# Fitting a nanobody to a plasmid stabilization protein

A phenylalanine in a loop just beyond a helix is the landmark of this site on a plasmid stabilization protein from Coriobacteriaceae. Several side chains of our starting nanobody gather around it, while CDR3 reaches the target's charged N-terminal stretch. All structures and binding effects here are predictions and may be mistaken.

Target: MGHRELDDRAEYEVQLTDEAVYGLAEVMPDVVYQRVNEMLSVLATFPRYGEEYDPYYEAARPSVPCRVLFVGRYGIYYAIDEERQKVTVLAIEDSRRDPRNRFRVVD

Starting nanobody: QVQLQESGGGLVQAGGSLRLSCAASGRTSSIIYMGWFRQAPGTEREFVAAIILIDDRTYYADSVKGRFTISIDKAKNTVYLQMNSLKPEDTAVYYCAAYEPGPNFRPYAYWGQGTQVTVSS

Predicted structure:
């Protein structure tokens, strides 16, 4: 018999920057939006689920080490802070947008 | 809302194999990942393996990598843990867990009652 309880194995707090909040609100269609929300919950337990993000263009390189996780054409770009046990979602956006502008509001 | 029933535990000799099952019932459509944990007396519960239902990606604790395999039969809502090359240090109560989204991206977990695995030397 199982009981539902808040998972104490979720060692990381997941937070979104303002840019990421706006990006999340623009995700379409609704089924992809729900899947993005689900994957953000996975990061609380498995922060290394995404791959290291190493963009080909230097202008697209984030100022901090970054990982990416794709849901459909949308990328979830995030950083892990091991000391504070925090995952900061830097951007959520269509992967076909120009990557050189992706992180201009970060920091 | 979600009930988890483990089975397949027992006594086995070192080097042997066991297969654990965890059948999920109830409102399972919100579950985003499932996994196995274990706890030996006098220790904290430790992660063993997990499977993410969206893409079937799997994760293993270093202590079990190469020996244990997690899998799922989605038609039966049943997760399996195939345990090979068992060692006495694998002796523990094994718990199945299932996770759904919760507030602030922190998931809720459902837990089974556990099944005992004992590996004799």
């Amino acid at each position: 018999m199982g009981h539902r309880e808040l998972d104490d194995r979720a060692e990381y707090e997941v937070q979104l920057t303002d840019e990421a909040v706006y990006g999340l609100a623009e995700v379409m269609p609704d089924v992809v939006y729900q899947r993005v929300n689900e994957m953000l919950s996975v990061l609380a337990t498995f922060p290394r689920y995404g791959e290291e993000y190493d963009p080909y263009y230097e202008a697209a390189r984030p100022s901090v080490p970054c990982r990416v996780l794709f849901v459909g054409r949308y990328g979830i770009y995030y950083a892990i802070d091991e000391e504070r046990q925090k995952v900061t979602v830097l951007a959520i956006e269509d992967s076909r947008r120009d990557p050189r502008n992706r992180f201009r509001v970060v920091d | 809302q979600v009930q988890l029933q483990e089975s397949g535990g027992g006594l086995v000799q070192a080097g042997g194999s066991l297969r654990l099952s965890c059948a999920a019932s109830g409102r399972t459509s919100s579950i985003i990942y499932m996994g196995w944990f274990r706890q030996a007396p006098g220790t904290e519960r430790e992660f063993v393996a997990a499977i993410i239902l969206i893409d079937d990606r799997t994760y293993y604790a270093d202590s079990v990598k190469g020996r244990f395999t997690i899998s799922i039969d989605k038609a039966k809502n049943t997760v399996y843990l195939q345990m090979n090359s068992l060692k006495p240090e694998d002796t523990a109560v094994y718990y199945c867990a299932a996770y759904e989204p919760g507030p602030n991206f922190r998931p809720y977990a459902y837990w089974g009652q556990g099944t005992q695995v004992t590996v004799s030397s």

Numbering runs sequentially along each chain. Swaps are always in the binder, and each mutant is compared with the baseline, the best design up to that point.

## Mutant 1

The set D55→F, Y59→R, Y108→F is expected to lower affinity sharply. In CDR2, D55 hydrogen-bonds to target Y49, and Y59 lies against target F46 and Y49; in CDR3, Y108 covers target R4 to L6. The mutant has no reliable pose, but phenylalanine cannot make D55's bond.

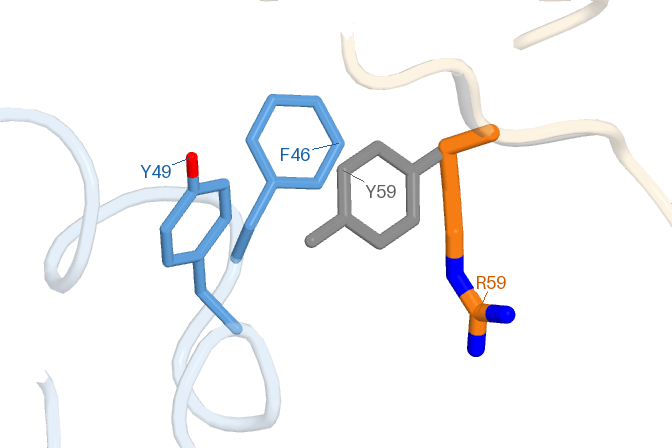
Y59→R, overlaid on the baseline pose near target F46 and Y49, with the old side chain gray, the new orange and target residues blue. Here and below, any dashes link polar atoms that lie close in one sampled model; the text goes by what most predictions agree on, which may be fewer bonds.

## Mutant 2

The I52→L, Y99→F, Y110→L mutant is predicted to bind better. L52 keeps the nonpolar contacts with target V42, F46 and Y49, F99 stays on target D7, and L110 holds target R4 but releases H3. Binder P107 trades target A10 for S41, and binder Y59 leaves Y49. These small shifts do not explain the gain. All three swaps enter the baseline.

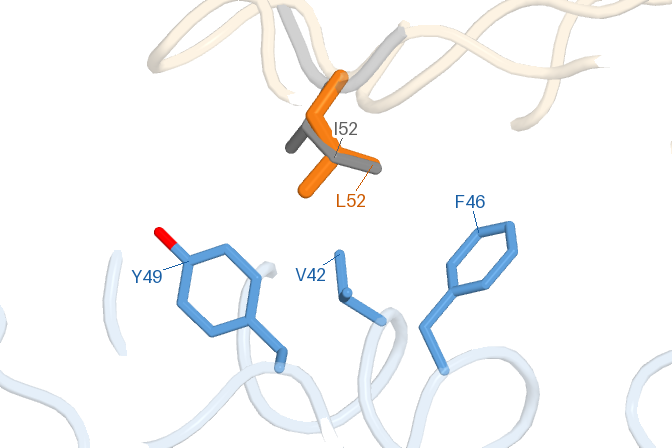
I52→L beside target V42, F46 and Y49.

## Mutant 3

Introduced together, Y33→M, P107→R and A109→P are a large predicted setback. Y33, in CDR1, hydrogen-bonds to target D7 and T45, while P107 and A109 pair with the target backbone at D7 and E5. No dependable pose emerges. Proline lacks a backbone NH, which may disrupt that pairing.

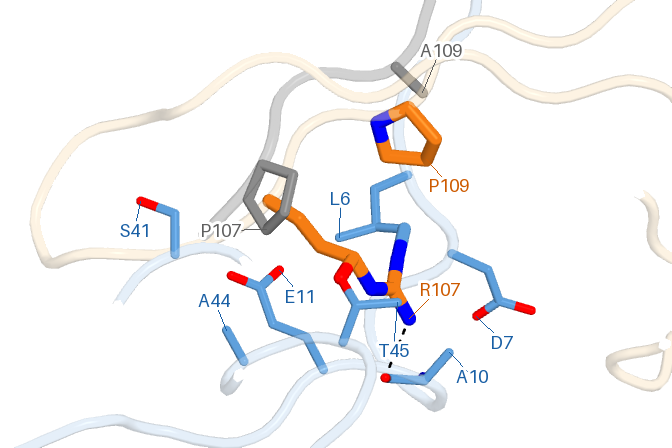
P107→R and A109→P near target L6, D7 and S41.

## Mutant 4

Built from the baseline, the L52→F, D55→N, F105→Y mutant is modelled as a far weaker binder. F52 keeps the same partners, and N55 still hydrogen-bonds to target Y49 but no longer packs against it. Y105 stays on target V14, L16 and L40 and adds a hydrogen bond to N37. With so much preserved, crowding or a poorly accommodated hydroxyl is only a guess.

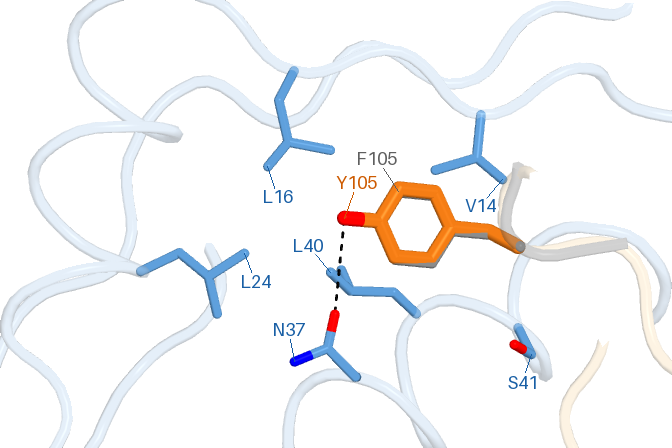
F105→Y among target V14, L16, N37 and L40.

## Mutant 5

Y33→L with I54→V and Y59→L is likely a major setback. Both tyrosines touch target F46, and I54 touches target M39. The model cannot place this mutant, perhaps because three smaller side chains leave gaps with no compensating bond.

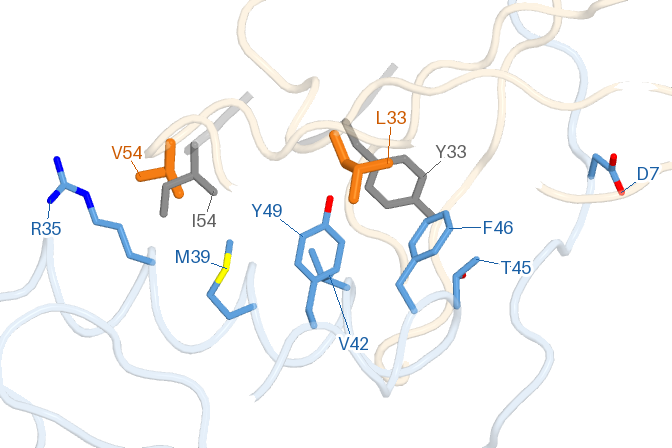
Y33→L and I54→V near target M39, T45 and F46.

## Mutant 6

The set I32→R, N104→M, F105→D is expected to reduce affinity greatly. I32 rests on target E38, and N104 only grazes target V14. The pose becomes uncertain. A plausible culprit is D105, which would put a charge where phenylalanine meets three hydrophobic side chains.

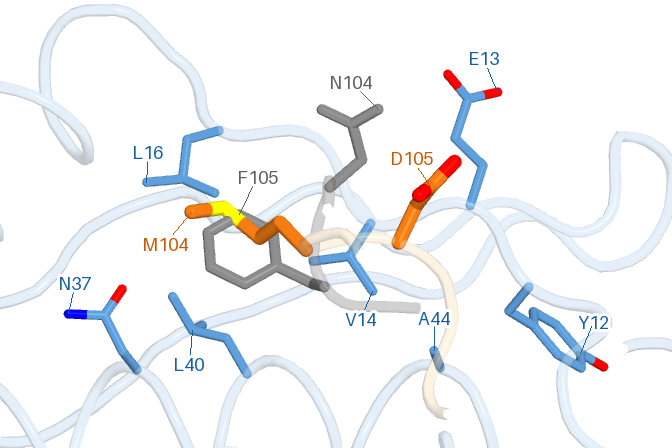
F105→D and N104→M near target V14, L16 and L40.

## Mutant 7

The Y33→I, R57→Y, P103→V mutant is predicted to be much less able to bind. R57 hydrogen-bonds to the backbone of target Y49, and P103 touches target L6. Isoleucine cannot supply Y33's hydrogen bonds, but without a settled pose we cannot assign blame.

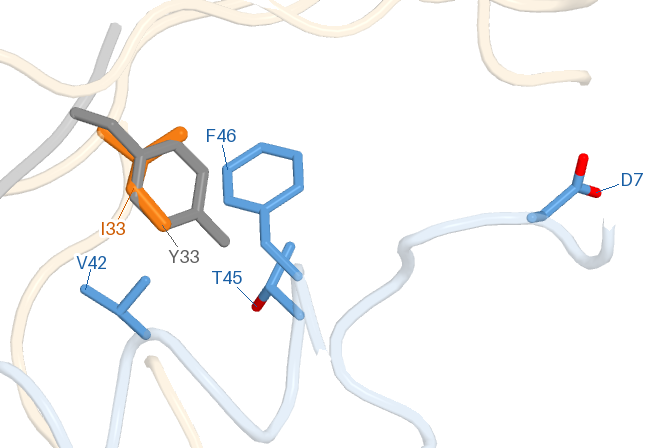
Y33→I near target D7, V42, T45 and F46.

## Mutant 8

Combining Y33→M, R106→G and P107→R brings a large predicted loss. R106 hydrogen-bonds to the backbone of target D7 and forms a salt bridge with D8. No credible pose results; glycine and arginine replacing arginine and proline may loosen CDR3.

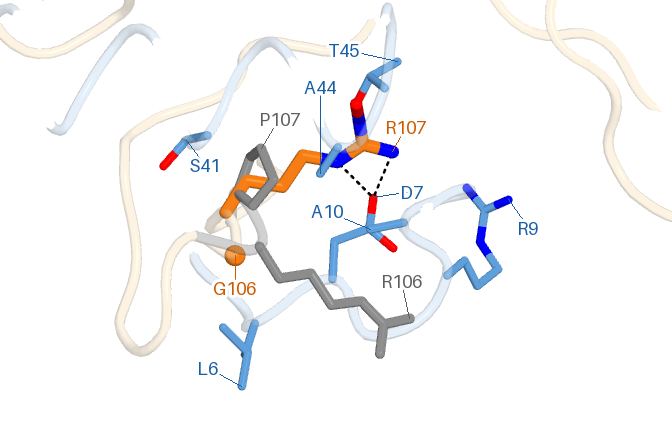
P107→R and R106→G near target L6, D7 and S41.

## Mutant 9

The Y33→D, Y59→V, Y108→T mutant is modelled as weaker than the baseline. The pose shifts: D33 trades tyrosine's hydrogen bonds for a salt bridge with target R9, and V59 reaches target L6 and D8 as well as F46. However, T108 finds no lasting partner, and binder P103 and R106 leave L6. These CDR3 losses may outweigh the new charge pair.

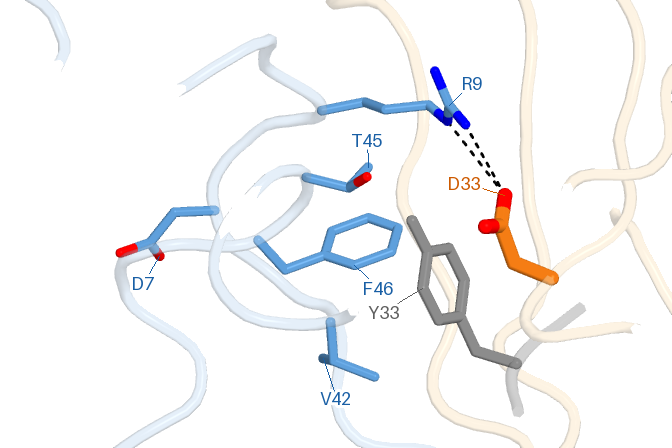
Y33→D near target D7, R9, T45 and F46.

## Mutant 10

L52→I with I54→P and R106→G is likely a severe setback. I52 keeps leucine's partners, and P54 touches target R35 instead of M39. G106 barely reaches target L6, so arginine's salt bridge and hydrogen bond are gone, a plausible part of the cost.

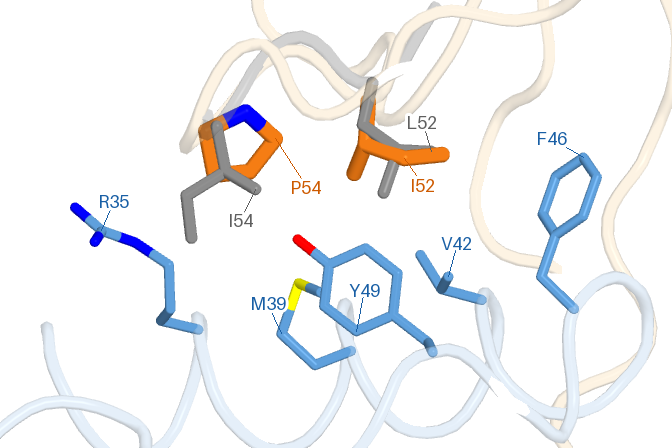
L52→I and I54→P near target R35, M39, V42, F46 and Y49.

## Mutant 11

The set I32→L, Y33→L, F99→Y is expected to cut affinity steeply. The old residues contact target E38, T45 and D7, respectively, and the new ones yield no reliable pose. Position 99 merely reverts, so suspicion leans toward CDR1, where L33 offers no polar group.

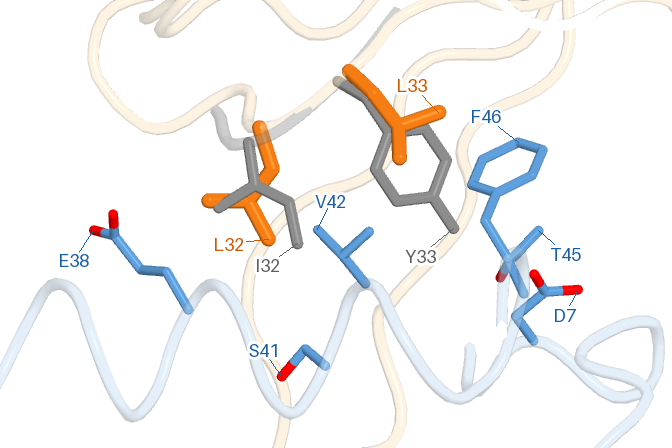
Y33→L and I32→L near target D7, E38, T45 and F46.

## Mutant 12

The Y33→N, R57→K, F99→K mutant is computed to bind far less well. Asparagine is polar but lacks tyrosine's reach, and lysine may not reproduce R57's bond to target Y49. K99 might seem suited to nearby target D7, but no trustworthy pose supports that pairing.

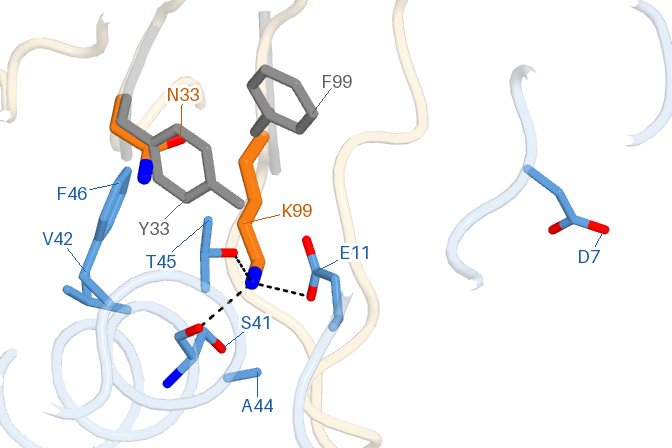
Y33→N and F99→K near target D7, T45 and F46.

## Mutant 13

Introduced together, Y33→E, R57→I and Y59→V are a predicted improvement. The pose shifts. E33 gives up tyrosine's hydrogen bonds for a salt bridge with target R9, still touching F46. I57 loses arginine's hydrogen bond but packs against target R4, L6 and Y49, and V59 meets D8, R9 and F46. Binder T58 now pairs backbones with target R4, while binder F99 leaves D7 and P103 leaves L6.

Mutant 9 also had an acid at 33 and V59, so those features alone are not enough. The longer acid, I57 or keeping Y108 could make the difference. All three swaps join the baseline.

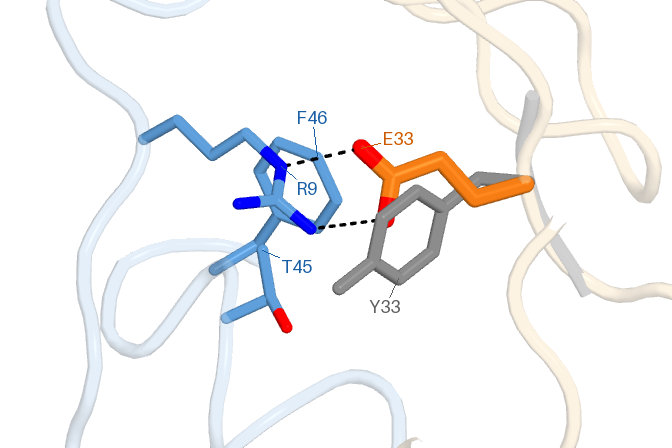
Y33→E near target R9, T45 and F46, with the old binder overlaid on the new pose.

## Mutant 14

Made from this new baseline, the I32→V, F99→L, F105→Y mutant is modelled as much weaker. I32 now touches target E38 and S41, and F99 lies against target R9. The mutant has no dependable pose. As in mutant 4, tyrosine brings a hydroxyl to a hydrophobic patch, though again it is not tested alone.

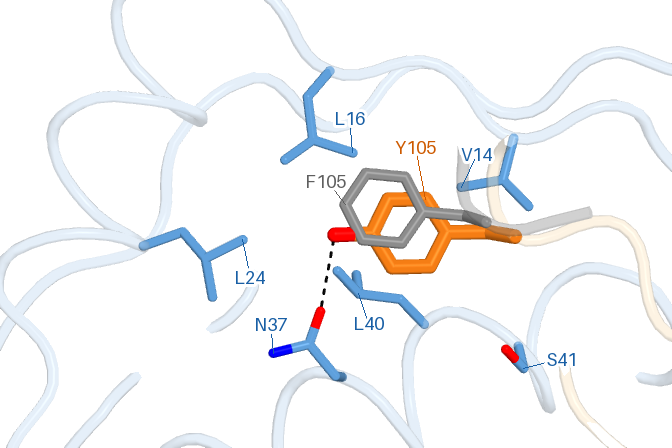
F105→Y near target V14, L16 and L40.

## Mutant 15

I54→N with P101→V and F105→L is likely a setback. N54 loses target M39 and only brushes R35, while V101 adds target S41 to E38. L105 keeps target V14 and L40 and gains a backbone hydrogen bond to S41, but misses L16. Reduced nonpolar packing may be the cost.

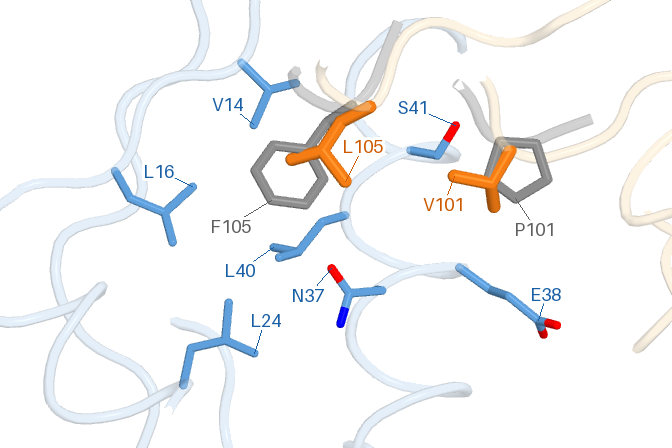
F105→L and P101→V near target V14, L16, E38, L40 and S41.

## Mutant 16

The set I32→M, F105→M, R106→Y is expected to lower affinity markedly. In this baseline R106 merely skims target E13, so it has little contact to lose. No clear pose appears; flexible methionines may fit less snugly than I32 and F105.

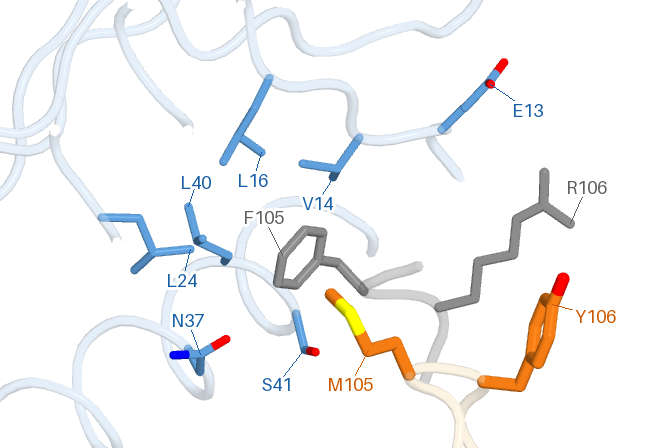
F105→M and R106→Y, overlaid on the baseline pose near target E13, V14, L16 and L40.

## Mutant 17

The D56→E, P101→L, P107→V mutant is predicted to bind much more poorly. D56 touches target H3, and the prolines sit on the target helix at E38, S41 and A44. The mutant cannot be placed reliably, possibly because CDR3 loses the stiffness of both rings.

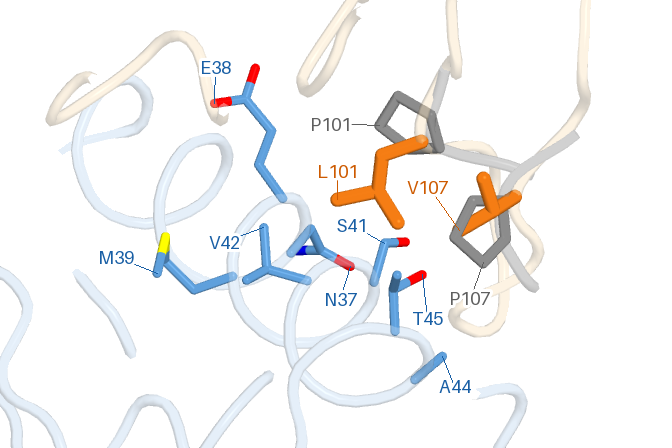
P107→V and P101→L, overlaid on the baseline pose near target E38, S41 and A44.

## Mutant 18

Together, A50→Q, P101→V and F105→L are a large predicted setback. A50 lies just within reach of target R9. Mutant 15 shares both CDR3 swaps and keeps a pose, whereas this one does not, hinting that glutamine crowds position 50.

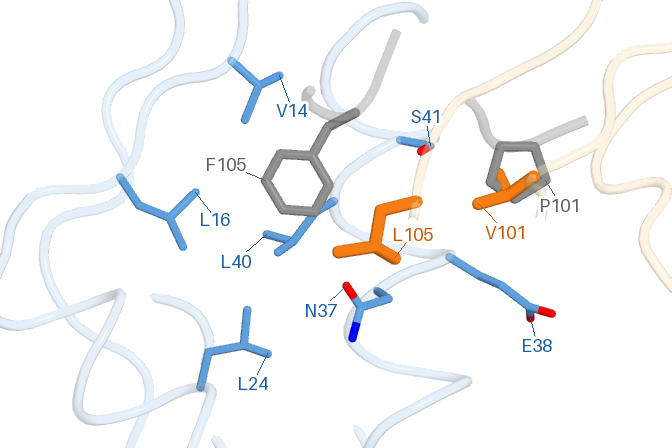
F105→L and P101→V, overlaid on the baseline pose near target V14, L16, E38 and L40.

## What this target wants

The best design overall is mutant 13, carrying Y33→E, I52→L, R57→I, Y59→V, Y99→F and Y110→L. It is predicted to bind far better than the start, with moderate confidence in its interface.

Final nanobody: QVQLQESGGGLVQAGGSLRLSCAASGRTSSIIEMGWFRQAPGTEREFVAAILLIDDITVYADSVKGRFTISIDKAKNTVYLQMNSLKPEDTAVYYCAAFEPGPNFRPYALWGQGTQVTVSS

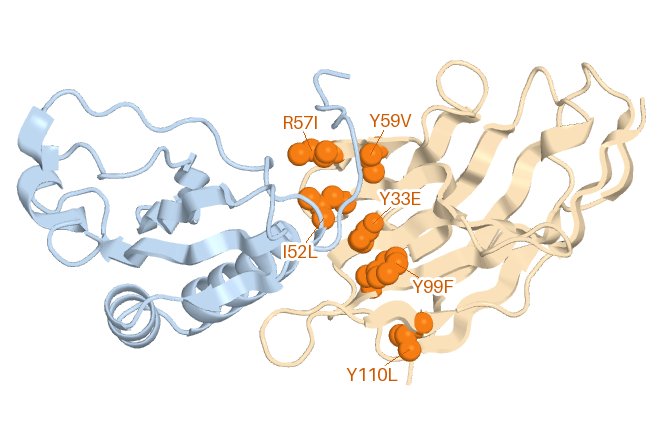
The final complex, with the target pale blue, the binder pale orange and side chains that differ from the start as orange spheres.

Because swaps always come in threes, preferences at single positions are inferences. The predictions favor glutamate at binder position 33, opposite target R9, together with aliphatic L52, I57 and V59 around target F46, Y49 and L6. In that arrangement, binder D55 hydrogen-bonds to target Y49, and the backbone of binder T58 pairs with target R4 and L6.

They also favor keeping binder F105 on target V14, L16 and L40, and binder I32, I54, P101 and P107 along the target helix. Avoid replacing F105 or those prolines, putting methionine, leucine, isoleucine or asparagine at 33, or enlarging A50: every mutant that does so is predicted to bind more weakly than its baseline.